# Nanobody edits against a P-II family nitrogen regulator

The target is a P-II family nitrogen regulator from an Acholeplasmataceae bacterium.

Target sequence: MKAVVIVLNDLNYLDEVLEAFVRLGVEGATILDSYGMGKALRDSKSLNYLMKGSIERSIPKETESSKTIFSIVPDNEKADFLIKTIESILYRSESKLVGFLFSLPVSSINPIIKK

Starting nanobody, numbered sequentially along the chain: QVQLQESGGGLVQPGGSLRLSCAASGSISSILIMGWYRQVPGKERELVATILNTGSTYFADSARGRFTISRGNAKNTVYLQMNNLKPEDTAVYYCWSWQYGERGRETWGQGTQVTVSS

Predicted structure:
Amino acid sequence: MKAVVIVLNDLNYLDEVLEAFVRLGVEGATILDSYGMGKALRDSKSLNYLMKGSIERSIPKETESSKTIFSIVPDNEKADFLIKTIESILYRSESKLVGFLFSLPVSSINPIIKK
Amino acid sequence: QVQLQESGGGLVQPGGSLRLSCAASGSISSILIMGWYRQVPGKERELVATILNTGSTYFADSARGRFTISRGNAKNTVYLQMNNLKPEDTAVYYCWSWQYGERGRETWGQGTQVTVSS
């Protein structure tokens, strides 16, 4: 089984990404508000001096916030197909930094469900 | 708009094979995924197989190893080859597509009956 993790910067695509989960039978996902190191450095009184030269050029200014979406997908083939589907959706974005996604092997999941 | 037309359903004995076809017409360049769902009366539709516009495929556990999905040369027809059919495969099979844009628009065919019985 795999955890599928999506760090989404182009939030115009959030609804399509979530719809992909539903259409492919992934029953749930966790959505976190997130931001990248670039925003953290720019907003930091103690660290904003690091925003110069190559660091500034490599950290895009496109969004100040992002969403991190993840789900545990028991079926590895479904997880891999979900990833490819989301890639196809996001390649349509005109943003220079759309986001990125990855998967991790998961050894177990332990739902805490009371009857 | 995308329209879908299924064909190839029918009656087959256990262990037999069928090939379902789905022809898409209309705005076919917007299609992201095509595939097949099936429905047994009294139950919800369940995913059987899908094929992404890039050629990647996915199969539900019940179909994996017995079914294959492919796309015709013009990319407007999708085939479901069903081998080693079992009575549990008896259902109405629906072609399905999901298109880019407009909140992930989806289209369904009218369905074709597959019956696996001796």

All structures and binding changes here are computed predictions, not experimental observations.

## CDR2 and the target's Phe81

Is complex formation predicted to be favoured or disfavoured by L52Y/S56Q? Strongly disfavoured, so the starting design remains the parent, the design on which edits are made. In its CDR2, Leu52 rests against the target's Phe81, Lys84 and Thr85, and Ser56 against Phe81. The larger replacements may crowd this patch, but the variant cannot be placed reliably.

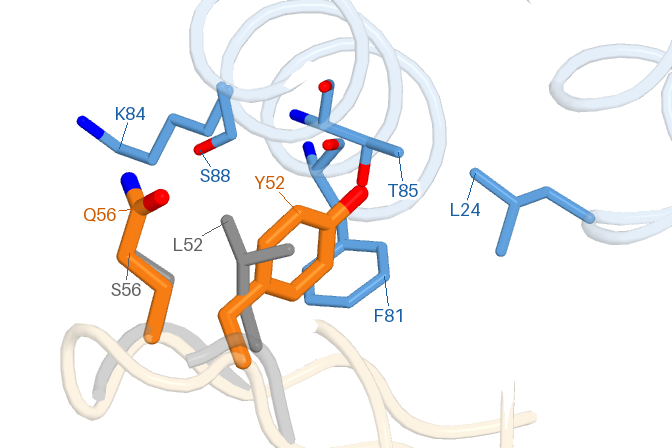
L52Y/S56Q overlaid on the parent's pose near target Phe81, Lys84 and Thr85, with old side chains gray, new ones orange and target residues blue. Each close-up shows one of several predicted models, with close polar atoms joined by dashes; some don't hold up in repeat predictions, and the text doesn't count them.

Which word fits the predicted binding of S56H/Y58D/G104L, stronger or weaker? Much weaker, with no dependable pose. The parent's Tyr58 hydrogen-bonds to target Asp75 and lies against Glu77, Lys78 and Phe81. Aspartate would remove that ring and bring negative charge near two acids, though the other edits may contribute.

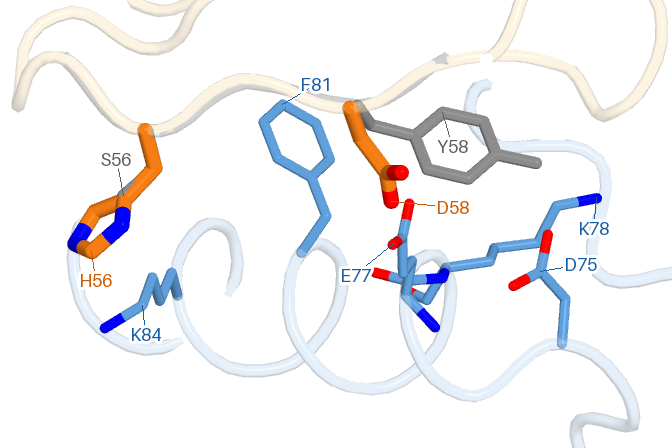
Y58D and S56H overlaid on the parent's pose near target Asp75, Glu77 and Phe81.

With S56V, would the binder be expected to hold the target more firmly? No, about as firmly, so the parent stays. Valine keeps the contact with target Phe81 and adds Lys84, apparently to little benefit.

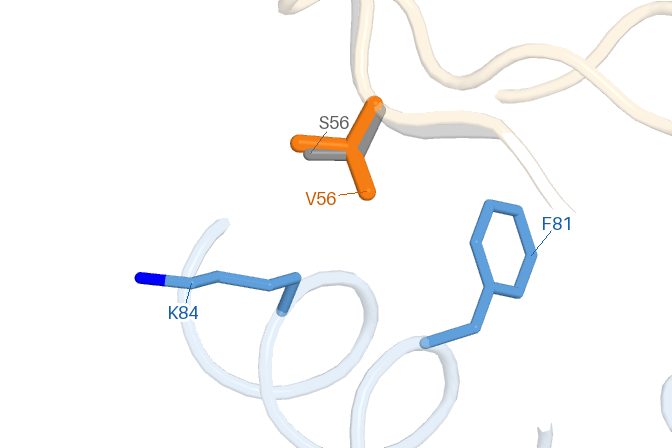
S56V beside target Phe81 and Lys84.

Does I51S favour or disfavour the modelled complex? Neither, and it is not kept. The binder's Ile51 only grazes target Phe81, so little is lost when serine makes no lasting contact.

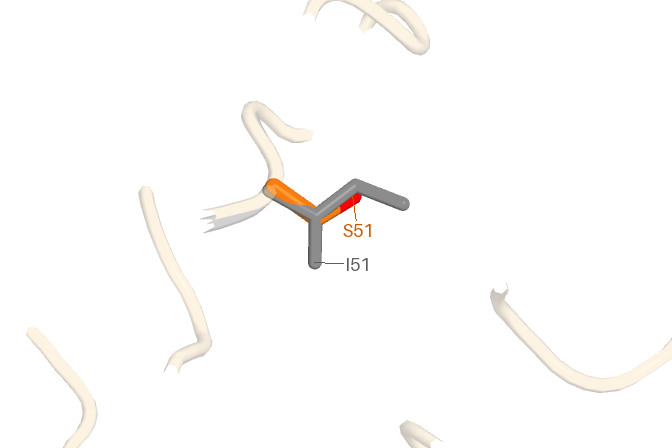
I51S, with no target residue near enough to draw.

## The edges of CDR1 and CDR3

Is predicted binding stronger or weaker for L32S/S56R/G104K? Much weaker, and the pose is uncertain. Serine would shrink the CDR1 leucine that meets target Ile89, while arginine at 56 would put positive charge near target Lys84. Neither effect is tested separately.

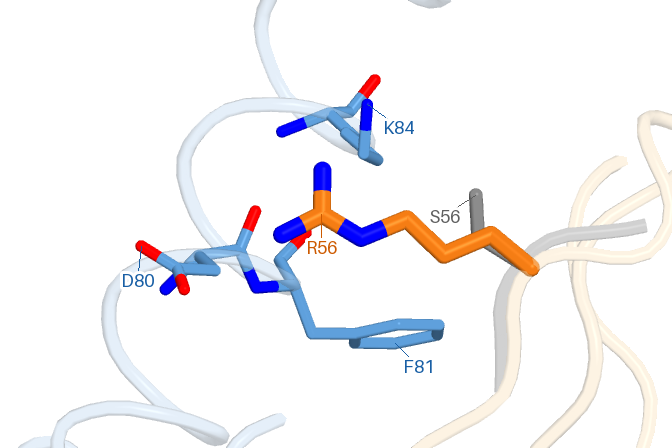
S56R overlaid on the parent's pose near target Asp80, Phe81 and Lys84.

Would L32Y give a firmer predicted hold? No, a looser one. Tyrosine still meets target Ile89 and adds a hydrogen bond to Glu16, but the binder's Ser56 leaves target Phe81. The larger ring may shift the binder at CDR2's expense.

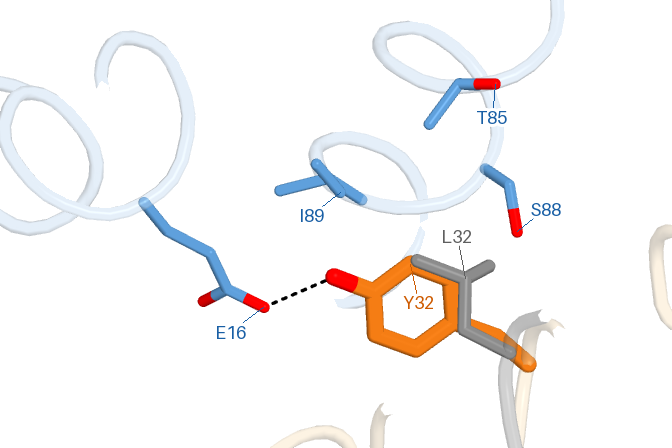
L32Y near target Glu16 and Ile89.

Is complex formation predicted to gain or lose from G104P? Neither, so the parent stands. In CDR3, Gly104 only brushes target Glu19, and proline has no steady partner. Binder Trp98 trades target Arg23 for Glu16, and binder Arg105 forms a salt bridge with Glu16, changes that seem to balance.

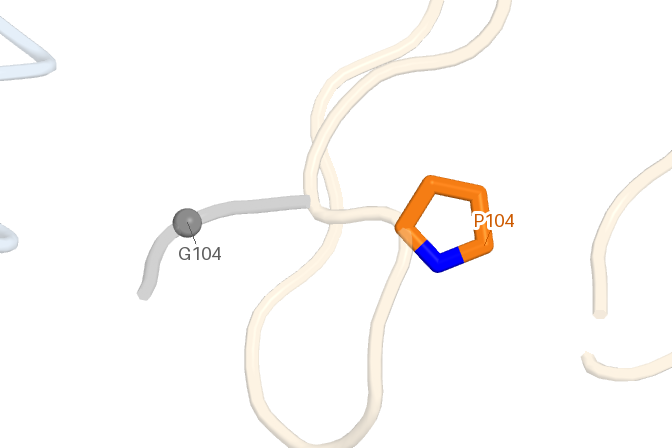
G104P, with the parent overlaid on the new pose and no target residue near enough to draw.

## Around Leu52

Stronger or weaker: what is predicted for I33V/L52K/Y100R? Much weaker, with no trustworthy pose. Lysine would replace the binder's hydrophobic Leu52 beside target Lys84, and arginine its Tyr100 against target Arg92. Charge repulsion is plausible at both sites, but unproven.

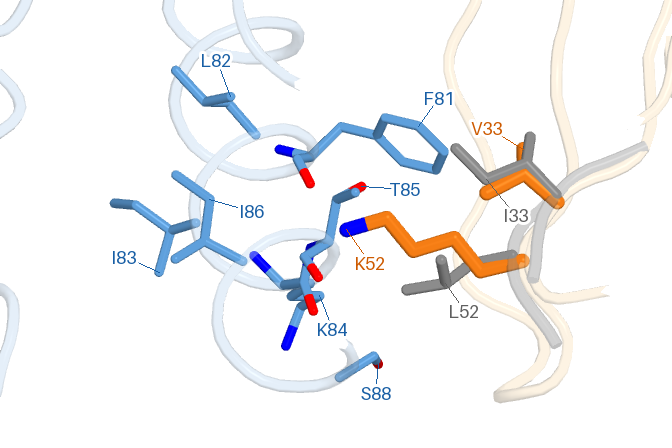
L52K and I33V overlaid on the parent's pose near target Phe81, Lys84 and Thr85.

Would T50M/L52F/S56W be expected to tighten the binder's hold? No, it loosens greatly, and no convincing pose emerges. All three original side chains touch target Phe81. Enlarging them together may overfill the space, even though hydrophobic groups generally suit an aromatic ring.

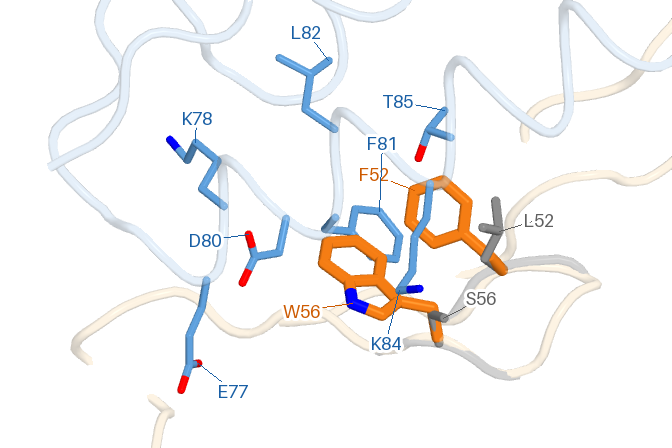
L52F and S56W overlaid on the parent's pose around target Phe81 and Lys84.

Is the modelled complex favoured or disfavoured by L52T/T54N/Y58W? Strongly disfavoured, leaving the parent unchanged. Binder Thr54 hardly reaches target Ser88, so suspicion falls on shortening Leu52 and removing Tyr58's hydroxyl, the partner of target Asp75. Without a reliable pose, this remains inference.

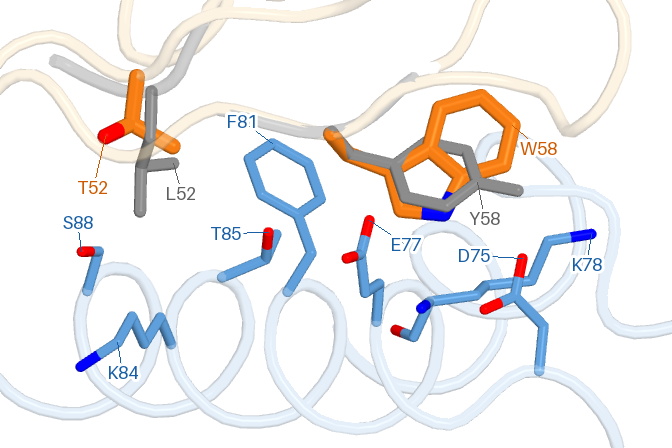
Y58W and L52T overlaid on the parent's pose near target Asp75, Phe81 and Thr85.

## CDR3 and the neighbouring loops

Does W98D/Q99S make predicted binding stronger or weaker? Stronger, and this variant becomes the parent. Binder Trp98 lay across target Glu19, Ala20, Arg23 and Ile89. Aspartate instead forms a salt bridge with Arg23, despite sitting near the like-charged Glu19. Ser99 gains a backbone hydrogen bond to target Arg92, where Gln99 had no steady contact.

Binder Ser30 and Leu32 also reach Arg92, while Tyr100 leaves it for the patch tryptophan vacated. The gain may come from either edit or from this wider rearrangement.

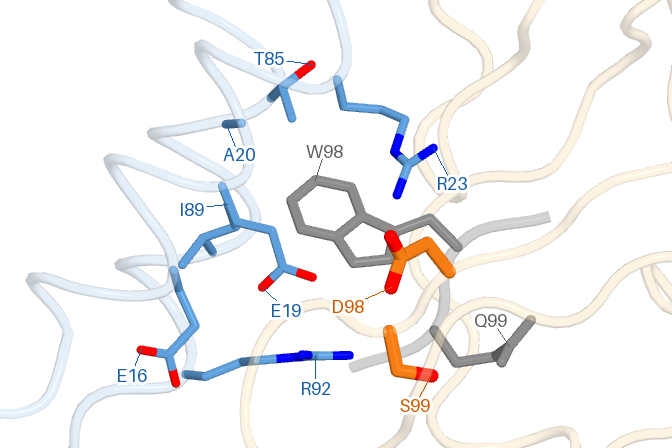
W98D/Q99S near target Glu19, Arg23 and Arg92.

With L52V, is the binder predicted to hold on more firmly? No, less firmly. Valine keeps target Phe81 but loses Lys84 and Thr85, and binder Ser56 picking up Lys84 does not compensate. This single edit suggests that leucine's reach matters.

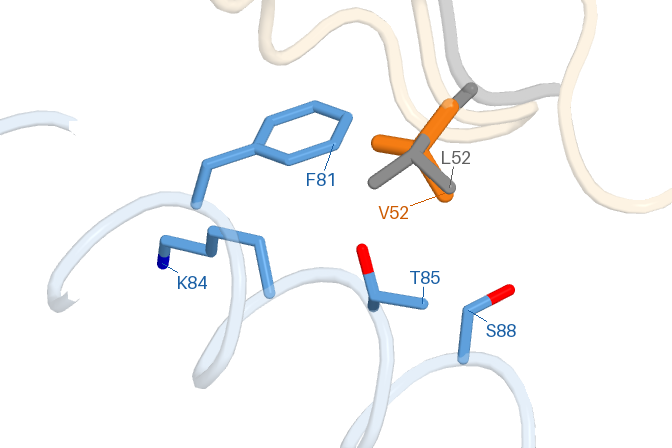
L52V beside target Phe81, Lys84 and Thr85.

Is complex formation predicted to be helped or hindered by N53D/Y100I/R103K? Helped, making this the new parent. Binder Ile100 covers the same target residues as tyrosine (Glu16, Glu19, Ala20, Arg23 and Ile89) and adds a backbone hydrogen bond to Arg92, which binder Ser30 and Leu32 release. Position 53 still only skims target Ser88, and 103 still lacks a steady partner. Isoleucine is the likeliest contributor, though not isolated here.

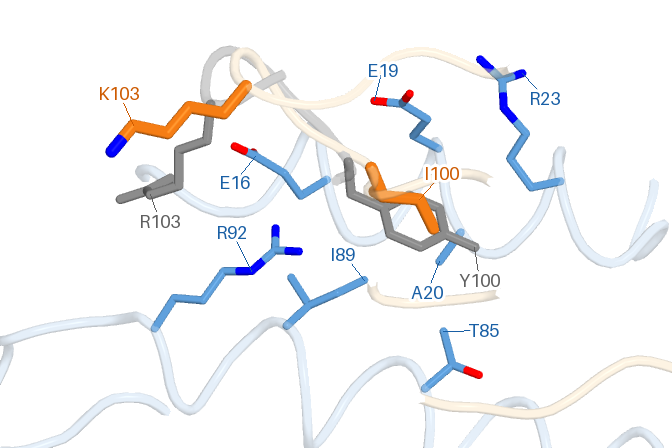
Y100I and R103K near target Ala20, Ile89 and Arg92.

Which describes the predicted binding of I33L, stronger or weaker? Stronger, and the edit is carried forward. In CDR1, Ile33 scarcely touched target Thr85, whereas leucine settles against both Thr85 and Phe81. Branching farther from the backbone probably improves the fit. Binder Lys103 also gains target Arg92, while Ser56 loses target Lys84.

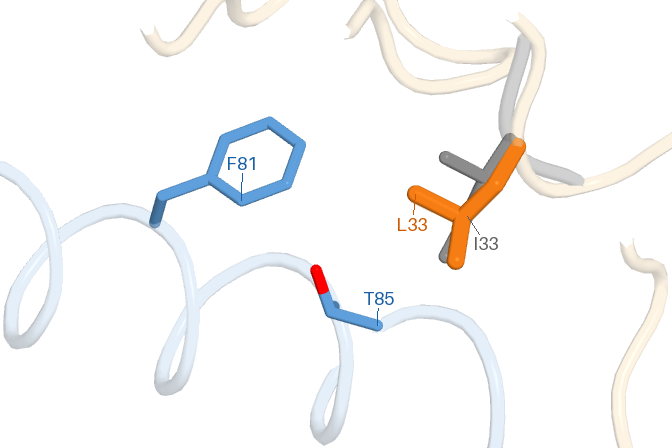
I33L beside target Phe81 and Thr85.

Would T54E/I100T give a firmer modelled hold? No, a looser one. Binder Glu54 stays peripheral. Thr100 hydrogen-bonds to target Arg92 but abandons the patch around Ala20 and Ile89, and binder Leu33 loses target Thr85. New hydrogen bonds elsewhere apparently cannot replace that packing.

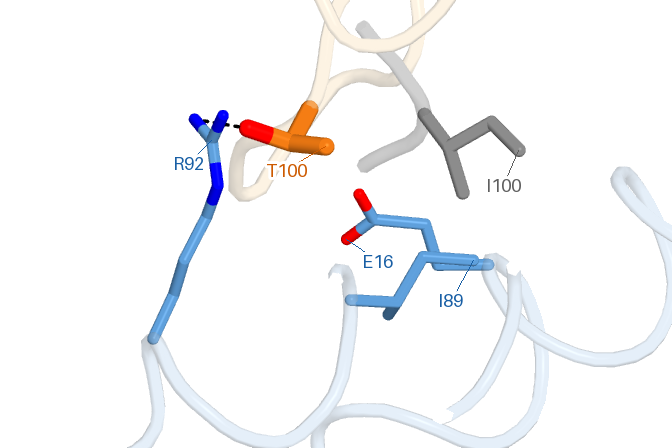
I100T near target Glu16, Ile89 and Arg92, with the parent overlaid on the new pose.

Does the reversion I100Y favour or disfavour the predicted complex? It disfavours it. Tyrosine now lies against target Ser88, Ile89 and Arg92, giving up Glu16, Glu19, Ala20 and Arg23. The binder's backbone hydrogen bonds from 99 and 100 to Arg92 disappear. Tyrosine occupied isoleucine's patch in an earlier parent, so it can fit, but this isolated edit supports isoleucine here.

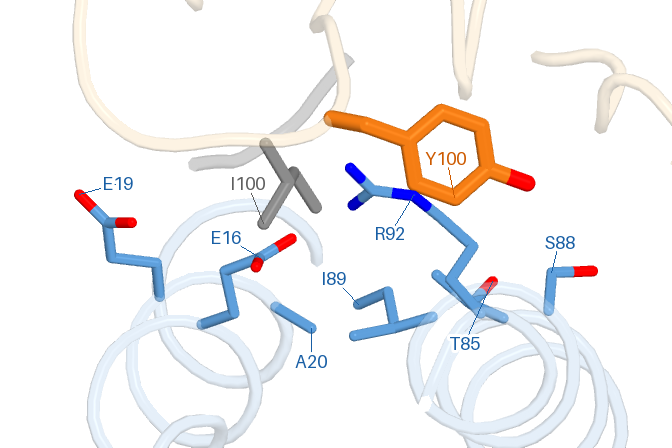
I100Y near target Ala20, Ser88, Ile89 and Arg92.

Is L52F/S99D/E106D predicted to bind more strongly or more weakly? Far more weakly, with no credible pose. Phenylalanine may crowd target Phe81, Asp99 adds charge beside the binder's Asp98, and shortening Glu106 could cost its contact with target Arg23. These effects cannot be separated.

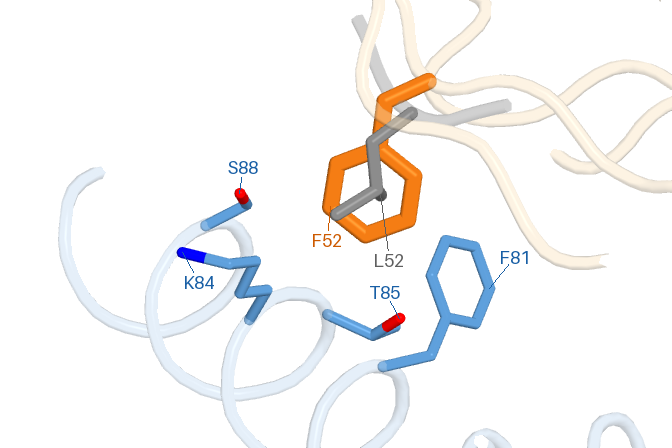
L52F near target Phe81, Lys84 and Thr85.

With S99T/I100V, would the predicted hold be firmer? No, less firm, so the parent is retained. Both binder positions lose their backbone hydrogen bonds to target Arg92, and Val100 touches only that residue. Valine may be too short for isoleucine's patch, or threonine's branch may reshape the loop.

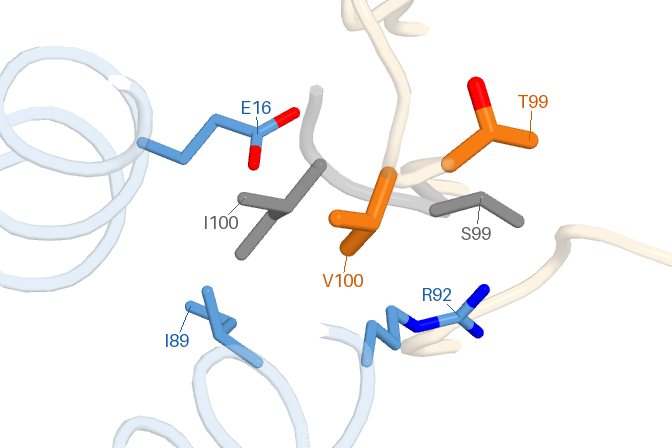
I100V and S99T near target Glu16, Ile89 and Arg92, with the parent overlaid on the new pose.

## The interface as a whole

The best design carries I33L/N53D/W98D/Q99S/Y100I/R103K. It has a confidently modelled interface and is predicted to bind far better than the start.

Final sequence: QVQLQESGGGLVQPGGSLRLSCAASGSISSILLMGWYRQVPGKERELVATILDTGSTYFADSARGRFTISRGNAKNTVYLQMNNLKPEDTAVYYCWSDSIGEKGRETWGQGTQVTVSS

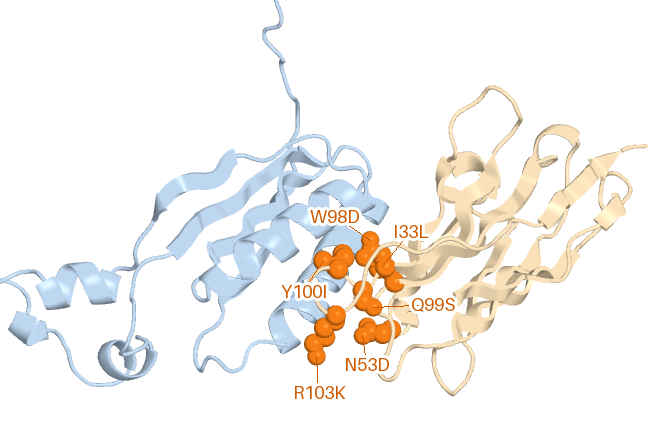
The final complex, with the target pale blue, the binder pale orange and side chains that differ from the start as orange spheres.

Around target Phe81 and Thr85, the predictions favour medium-sized hydrophobic side chains: leucine at binder positions 33 and 52, flanked by compact residues at 50 and 56. Binder Tyr58 and framework Arg64 supply polar partners for target Asp75 and Glu77, and Leu32 covers target Ile89.

In CDR3, they favour isoleucine at 100 against target Ala20 and Ile89, together with aspartate at 98 facing target Arg23 and serine at 99 allowing a backbone bond to target Arg92.

They argue against shortening Leu52, putting tyrosine at 32, or trading Ile100's packing for hydrogen bonds. Extra bulk around target Phe81 and positive charge near target Lys84 also look unfavourable, although that evidence comes only from combined edits.